Client: The target is a bacterial ACT domain-containing protein, with this sequence: MKLKQISVFLENRPGVLAELTTLLGEGGVNIRALSIAESRDFGVVRMIVPDPASAAALLGEKGYSIQVVEVLAVEVADEPGGLAKALRALAEERLNVDYLYTFMNKLSENAVIVLRIDNLDFARSVLSKRGFRLLSQEDFSRL

The starting design is a 66-residue minibinder: MRYIDIYVELDGERYRARVLNLEGLPDIDNFEVIDVEEKKNYIEATVRFGDDESIFVIPKKKLRRQ

Folding the sequences together gives this model.
Amino acid sequence: MKLKQISVFLENRPGVLAELTTLLGEGGVNIRALSIAESRDFGVVRMIVPDPASAAALLGEKGYSIQVVEVLAVEVADEPGGLAKALRALAEERLNVDYLYTFMNKLSENAVIVLRIDNLDFARSVLSKRGFRLLSQEDFSRL
Amino acid sequence: MRYIDIYVELDGERYRARVLNLEGLPDIDNFEVIDVEEKKNYIEATVRFGDDESIFVIPKKKLRRQ
Repeated sequence: MKLKQISVFLENRPGVLAELTTLLGEGGVNIRALSIAESRDFGVVRMIVPDPASAAALLGEKGYSIQVVEVLAVEVADEPGGLAKALRALAEERLNVDYLYTFMNKLSENAVIVLRIDNLDFARSVLSKRGFRLLSQEDFSRL
Repeated sequence: MRYIDIYVELDGERYRARVLNLEGLPDIDNFEVIDVEEKKNYIEATVRFGDDESIFVIPKKKLRRQ
């Protein structure tokens, strides 16, 4: 199953992130990875969760505006240059990474990087052929 | 980051929702609503932008009858 990211629109006011994360916690939603992008007037919270459909339903019922998109998760060696090897493989194929972030969990000796990238099917093929391990939605459901 | 207008049909009536394209999908002038799923208080609109897809979760209170 393809990996889904939930992007939540938040007004830039005190306590909005605490409200969101409290709601998710009360709903039993574990956040596997999280990134926040802010501008002067609003923020976007990007999340990987075990069950995107259930989380989206919970937030939708509460009136949040949400966008769900596909992202790529790749395992990289937790050593100097590990991330760079993956990014260089993508750059050689002229693939542009819009943003990336890491997991909150401490799973193993390797790091897991979430990537938002154009032409995602091609990016998946490039990384797979170069020997990188890619994670699916099912991998995050079992963590 | 830009607003886009999503048009959906529910029960034979046309609605407009102005949503943020939070992830900046590249072809905001050439997209297609390919599926709509209605829930109690919100809808899920699946939108195709070129070779990419996105689902917008839109509270019903944001829908405007056309």

Consultant: Every structure and effect described here is computed by a prediction model, not measured.

Client: The first variant changes the binder's Pro59 to Ile. The proline sits in the fifth strand and rests against the target's Gly63. Could this boost affinity for the target?

Consultant: No, it is predicted to reduce binding sharply. The variant has no reliable modelled placement on the target, so its contacts can't be read. Proline's compact ring restrains the backbone, and a bulkier, branched side chain may fit poorly against this target loop. The starting design remains the parent, the design that the next variant builds on and is compared with.

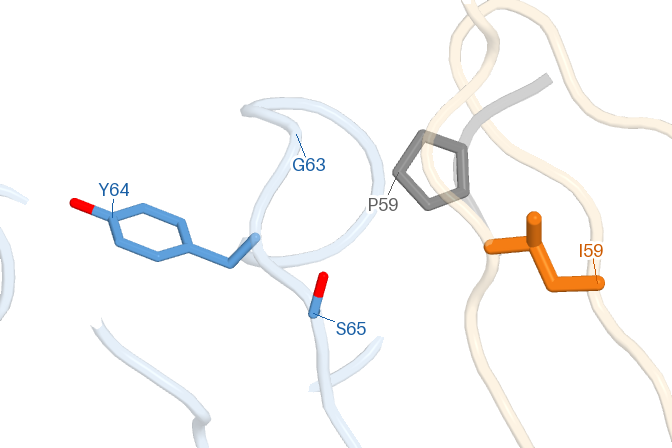
Pro59 to Ile beside the target's Gly63, Tyr64 and Ser65, with the old side chain gray, the new one orange and target residues blue. In every panel, a dashed line is a polar contact in that particular model; some don't hold up in repeat predictions, and the text doesn't count them.

Client: Next come Asn21 to Asp and Leu25 to His. Asn21, in the second strand, hydrogen-bonds to the target's Gln67, while Leu25, in a loop, only grazes Gln67 and the target's Arg116. Is complex formation favoured or disfavoured?

Consultant: Favoured, according to the prediction. Asp21 keeps the hydrogen bond, and His25 stays just as peripheral. The binder's Glu23 loses its packing on the target's Ser7 and its backbone bond to Gln67, so the contacts don't explain the gain, and neither substitution can be credited alone. This variant becomes the parent.

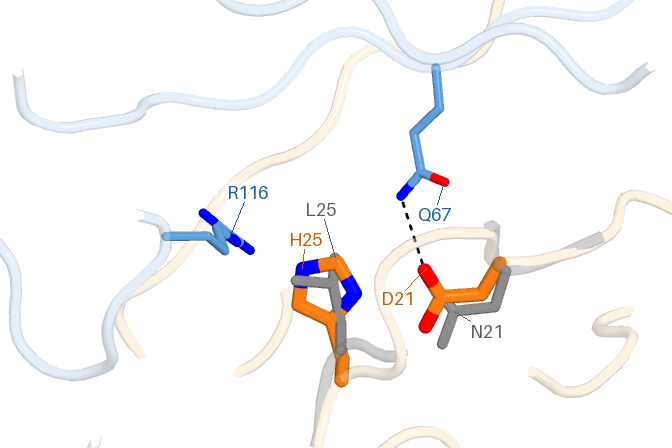
Asn21 to Asp and Leu25 to His, with the target's Gln67 and Arg116.

Client: The binder's Lys62, in a loop near its C-terminus, hydrogen-bonds to the target's Ser65. Would you expect Lys62 to Glu to help it engage the target?

Consultant: No, predicted engagement seems unaffected. Glu62 makes no lasting contact, while the binder's His25 gains a hydrogen bond to Arg116. The bond to Ser65 may be worth little, or the new one may offset its loss. The parent keeps Lys62.

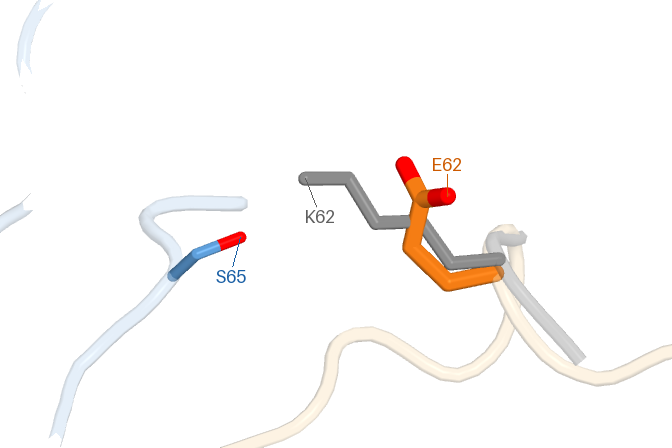
Lys62 to Glu, with the target's Ser65.

Client: Back to the binder's Asp21 and its hydrogen bond to Gln67. Does Asp21 to Tyr improve binding, or is it a liability?

Consultant: It's a predicted liability. Tyr21 lies against Gln67 but no longer hydrogen-bonds to it. Asn and Asp both make that bond, which suggests that a short polar side chain suits the glutamine's amide better than an aromatic ring does. Asp21 stays.

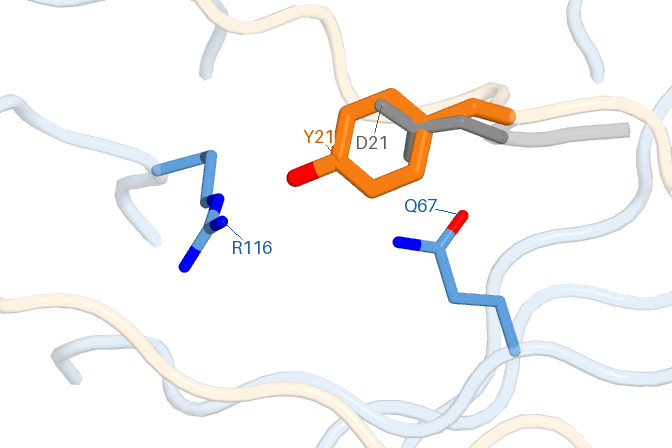
Asp21 to Tyr, with the target's Gln67 and Arg116.

Client: In the binder's fifth strand, Ile55 pairs backbone to backbone with the target's Val68, and Pro59 now touches Gly63 and Tyr64. What happens to binding if we go with Ile55 to Gln and Pro59 to Thr?

Consultant: Modelled binding gets weaker. Gln55 preserves the pairing, which needs no particular side chain, but Thr59 gives up the proline's packing and merely brushes the target's Gly60. Elsewhere, the binder's Glu23 regains its backbone bond to Gln67, and its Met1 leaves the target's Val44. Given the earlier Ile59 result, I suspect the loss of proline, though Gln55 may contribute. Neither substitution is kept.

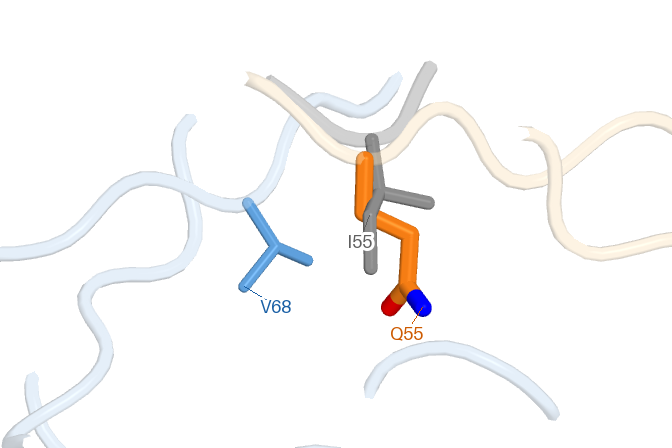
Ile55 to Gln, with the target's Val68.

Client: Now His25 to Tyr with Phe56 to Asp. His25 sits at the fringe of Gln67 and Arg116, and Phe56, in the fifth strand, lies against Gln67. Could this pair strengthen binding?

Consultant: No, the prediction is that it reduces binding. Both new side chains hydrogen-bond to Gln67, and Tyr25 also packs against it. However, the phenyl ring's packing is gone, Asp21 loses its own bond to Gln67, and the binder's Met1 and Leu22 lose contact with the target's Val44 and Val8, respectively. A glutamine can satisfy only so many partners, so the new bonds may just displace a useful one. The two effects can't be separated, and the parent stands.

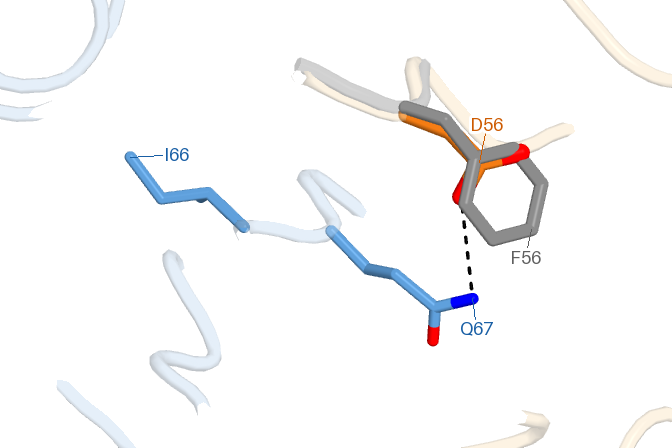
Phe56 to Asp, with the target's Ile66 and Gln67.

Client: The binder's Asn41, in a loop, hydrogen-bonds to Glu61 on a target helix. Is complex formation favoured or disfavoured by Asn41 to Lys?

Consultant: Neither; predicted formation is essentially unaffected. Lys41 rests against Glu61 with no hydrogen bond or salt bridge. Opposite charges look attractive, but a flexible lysine may gain little when water competes for both partners. Asn41 is retained.

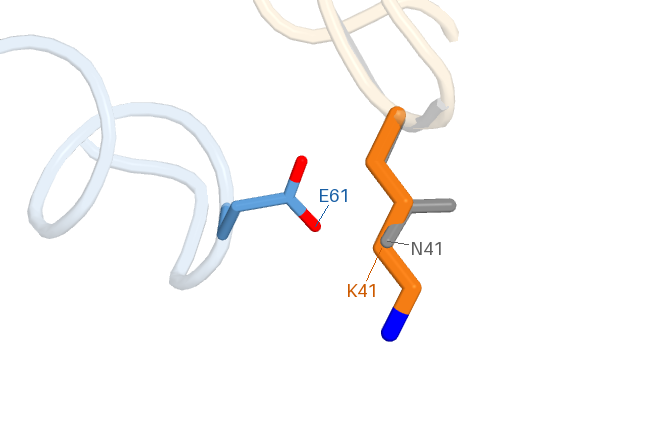
Asn41 to Lys, with the target's Glu61.

Client: Ser54, in the binder's fifth strand, both touches and hydrogen-bonds to Gln67. Would you expect Ser54 to Tyr to help engagement?

Consultant: No, it is expected to hinder it. Tyr54 reaches instead to the target's Val69 and hydrogen-bonds to Arg116. The serine's bond to Gln67 disappears, as does the salt bridge between the binder's Asp52 and Arg116. The large ring probably disturbs a polar arrangement that serine fits neatly, so Ser54 stays.

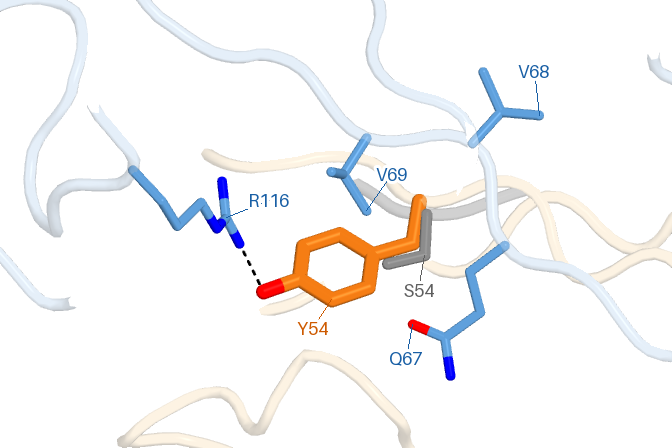
Ser54 to Tyr, with the target's Gln67, Val68, Val69 and Arg116.

Client: The binder's Met1 lies on the target's Phe42 and Val44. Its loop residue Glu23 hydrogen-bonds to the target's Gln5, Ser7 and Tyr99, forms a salt bridge with Arg46, and packs against Gln67, Val69 and Tyr99. Do Met1 to Val and Glu23 to Leu improve binding, or are they a liability?

Consultant: They're a major liability in the prediction. Val1 reaches only Phe42. Leu23 still touches Gln67 and Val69, but it can't make the carboxylate's hydrogen bonds or salt bridge. Putting a hydrocarbon among those polar target groups is the likeliest cause, although the shorter residue at position 1 could share the blame. Both substitutions are dropped.

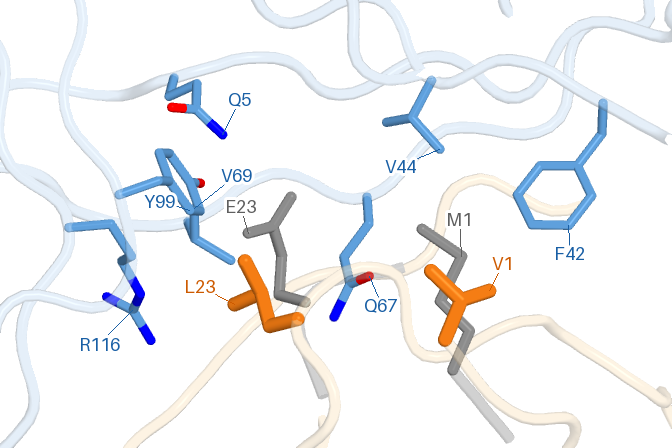
Glu23 to Leu and Met1 to Val, with target residues including Gln5, Phe42, Val44, Gln67, Val69 and Tyr99.

Client: In the same binder loop, Leu22 packs against the target's Ser7, Val8, Phe9 and Val44, and its backbone hydrogen-bonds to Gln67. What happens to binding with Leu22 to Ala?

Consultant: Predicted binding improves. Ala22 gives up the packing on Ser7, Val8 and Phe9, but keeps Val44 and the Gln67 bond, and adds a backbone hydrogen bond to Arg46. Next door, Glu23 loses its Ser7 bond and Gln67 packing but gains a salt bridge with Arg116, while Pro59 now also touches Ser65. The smaller side chain may let the loop settle into a better position against the arginines. This variant is the new parent.

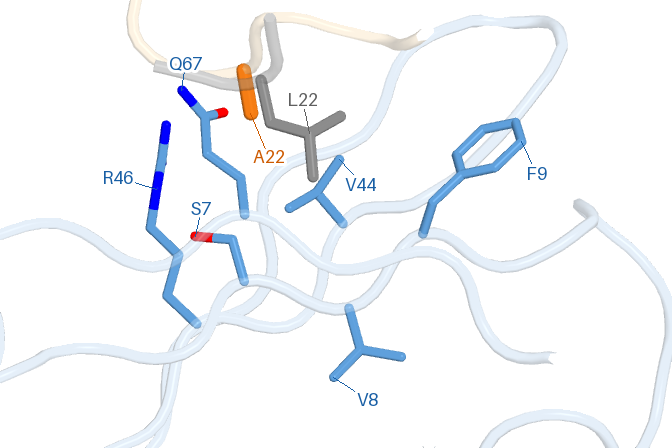
Leu22 to Ala, with the target's Ser7, Val8, Phe9, Val44, Arg46 and Gln67.

Client: The binder's Phe56 still lies against Gln67. Could Phe56 to Tyr raise affinity?

Consultant: No, it likely lowers it, going by the model. Tyr56 packs on Gln67 as before, and its hydroxyl finds no target partner. Glu23 shifts toward Gln5, Ser7 and Gln67 and loses its salt bridge with Arg116. An unpaired polar group may be unwelcome here, though the ring's own contacts give no clear explanation. The parent keeps Phe56.

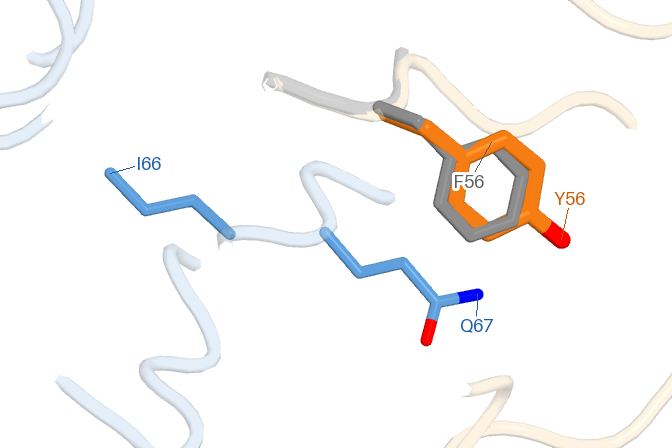
Phe56 to Tyr, with the target's Ile66 and Gln67.

Client: Suppose Phe56 to Tyr, against Gln67, comes with Phe31 to Asn, at a binder loop position with no lasting target contact. Is complex formation favoured or disfavoured?

Consultant: Disfavoured, as modelled. Asn31 stays clear of the target and Tyr56 remains on Gln67. His25 gains a hydrogen bond to Gln67, and Pro59 loses touch with Ser65. Glu23 keeps its Arg116 salt bridge this time, so breaking that bridge can't be a general explanation for the tyrosine variants. Neither substitution carries forward.

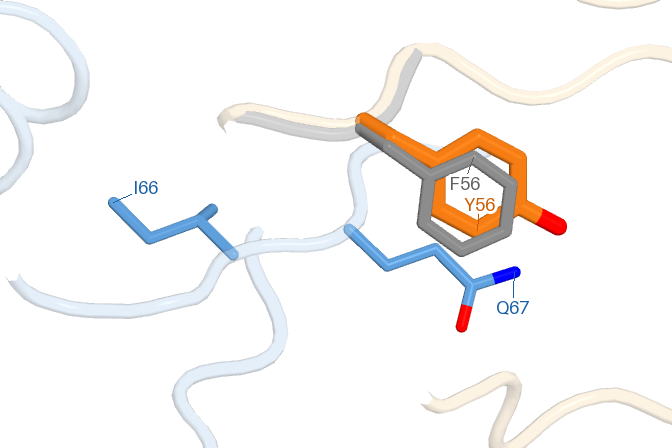
Phe56 to Tyr, the target-facing substitution of this pair, with the target's Ile66 and Gln67.

Client: Tyr3, in the binder's first strand, just brushes the target's Phe9 and Phe42. Would you expect Tyr3 to Leu, together with Phe56 to Tyr, to help engagement?

Consultant: No, the pair should hinder it, the model suggests. Leu3 loses even that light contact, Tyr56 stays on Gln67, and Glu23 again trades Arg116 for Gln5, Ser7 and Gln67. This resembles Tyr56 alone, so it says little about position 3. The parent is unchanged.

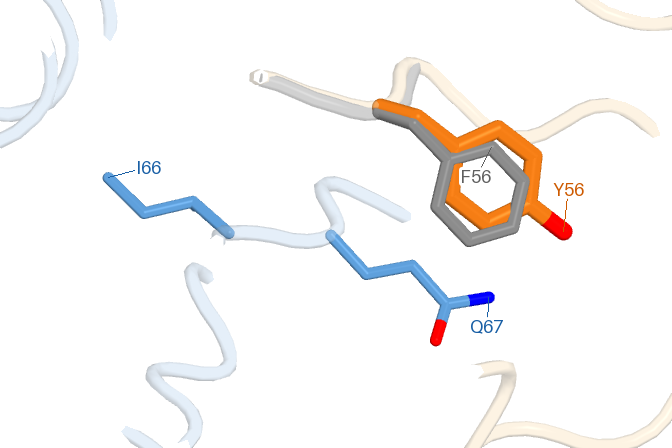
Phe56 to Tyr, shown with Ile66 and Gln67 of the target.

Client: The binder's Pro59 now nestles against Gly63, Tyr64 and Ser65. Does Pro59 to Ser improve binding, or is it a liability?

Consultant: It's a liability by prediction. Ser59 only skims Gly63, and the binder's Asn41 and Tyr42 lose packing on the target's helix at Glu61 and Ala57, respectively. Since small serine and larger isoleucine both fare poorly, size alone is an unlikely explanation. Proline's ring shape and rigidity probably hold this end of the interface in place, and Pro59 stays.

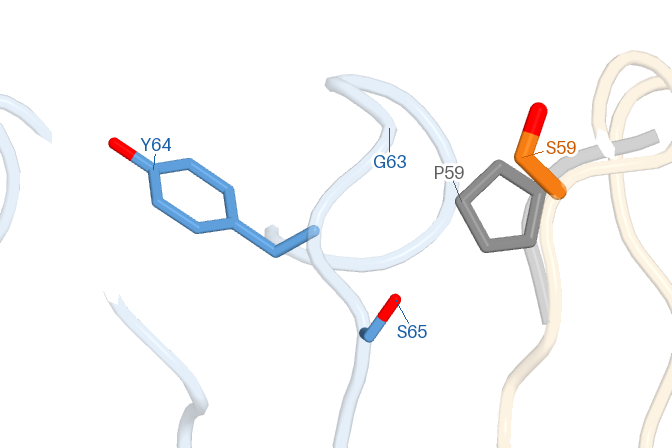
Pro59 to Ser, with the target's Gly63, Tyr64 and Ser65.

Client: The binder's Gly24 follows Glu23 in the loop but has no persistent target contact. What happens to binding with Gly24 to Ser?

Consultant: Nothing really; the prediction is roughly unchanged. Ser24 doesn't engage the target either, and the loop apparently tolerates a small side chain here. Gly24 remains.

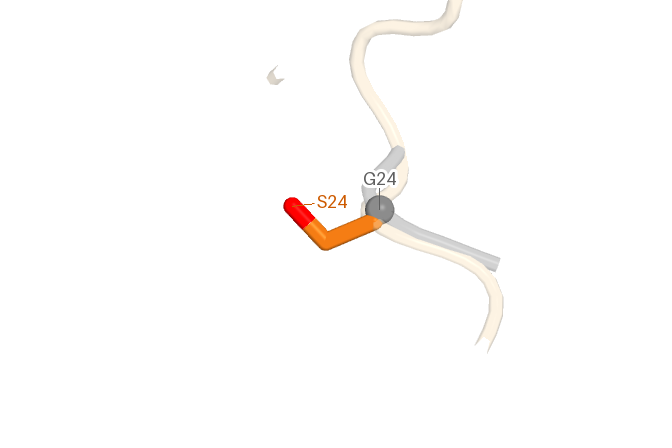
Gly24 to Ser, with no target residue near enough to draw.

Client: Glu9, in the binder's first strand, also makes no lasting contact with the target. Could Glu9 to Lys boost affinity?

Consultant: No, computed binding stays about level. Lys9 is likewise out of contact, which probably explains why reversing the charge matters so little. The parent keeps Glu9.

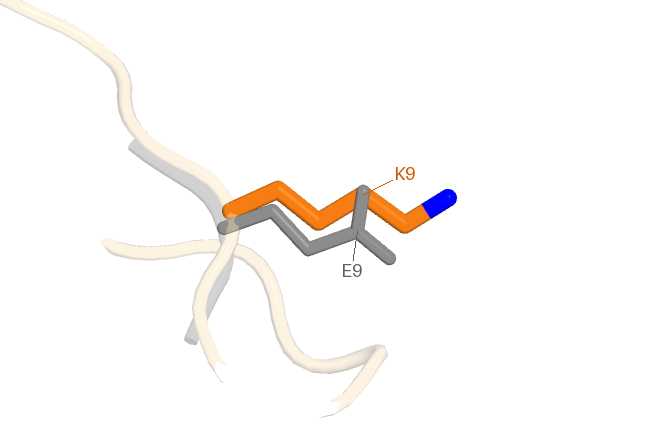
Glu9 to Lys, with no target residue close enough to show.

Client: Take Glu37 to Lys, at a position in the binder's third strand that doesn't engage the target, along with Phe56 to Tyr beside Gln67. Is complex formation favoured or disfavoured?

Consultant: The prediction says disfavoured. Lys37 finds no target partner, Tyr56 packs on Gln67, and Glu23 makes the same shift away from Arg116. The tyrosine alone could account for this, and the pair isn't adopted.

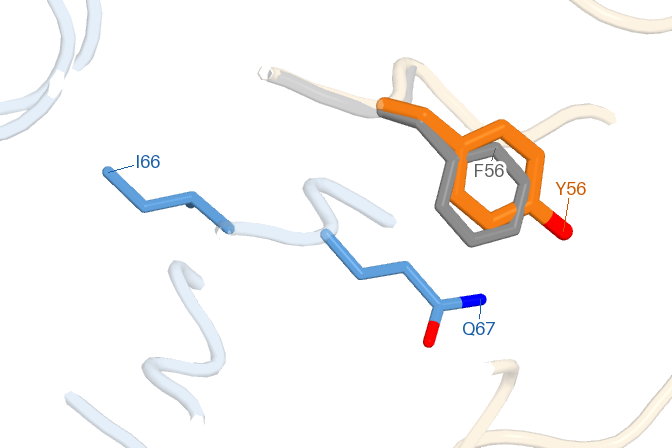
Phe56 to Tyr, next to the target's Ile66 and Gln67.

Client: Would you expect Glu9 to Lys, away from the interface, combined with Phe56 to Tyr, against Gln67, to help engagement?

Consultant: No, it is predicted to hinder engagement. Lys9 remains out of contact, Tyr56 keeps its packing, and Glu23 once more loses Arg116. Lys9 alone is neutral and Tyr56 alone is unfavourable, so the tyrosine is the probable cause. The parent stands.

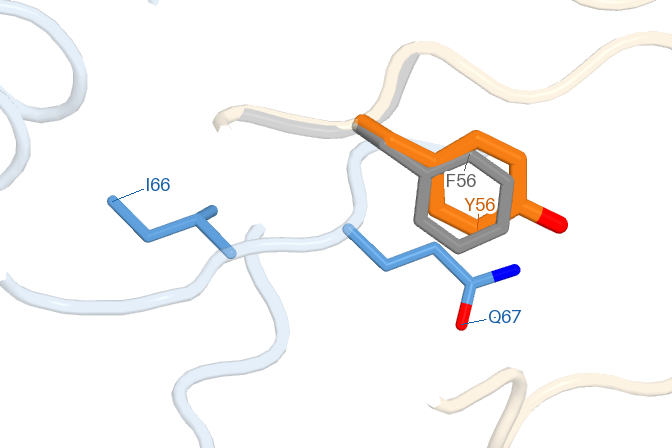
Phe56 to Tyr, with the target's Ile66 and Gln67 alongside.

Client: Which design comes out best overall?

Consultant: The one carrying Asn21 to Asp, Leu22 to Ala and Leu25 to His. It is predicted to bind far better than the starting design, with a confidently modelled interface. Its sequence is: MRYIDIYVELDGERYRARVLDAEGHPDIDNFEVIDVEEKKNYIEATVRFGDDESIFVIPKKKLRRQ

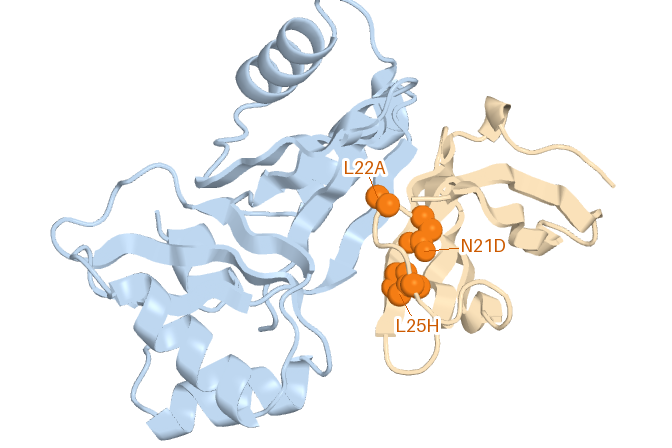
The whole final complex, with the target pale blue, the binder pale orange and side chains that differ from the start as orange spheres.

Client: So what does this target want from a binder?

Consultant: The predictions favour a strand that pairs with the target's backbone, here through the binder's Ile55 and Val57 to the target's Val68 and Ile66, with proline at binder position 59 against the Gly63 loop. Around the target's Gln67, they favour short hydrogen-bonding side chains at binder positions 21 and 54, and phenylalanine at 56.

In the binder's loop, they favour a small residue at 22, with its backbone bonding to Arg46 and Gln67, and apparently an acidic one at 23, reaching the target's Arg46, Arg116 and Tyr99. The binder's Asp52 also pairs with Arg116. Its Met1 and Leu20 cover the hydrophobic patch around the target's Phe42, and its Tyr42 lies on the helix, though none of these is varied alone. Binder positions 9, 24, 41 and 62 tolerate the substitutions tried.

The predictions argue against replacing Pro59, putting tyrosine at 21, 54 or 56 and, less certainly, making position 23 hydrophobic. On this surface they reward a good fit and well-placed polar groups more than added bulk.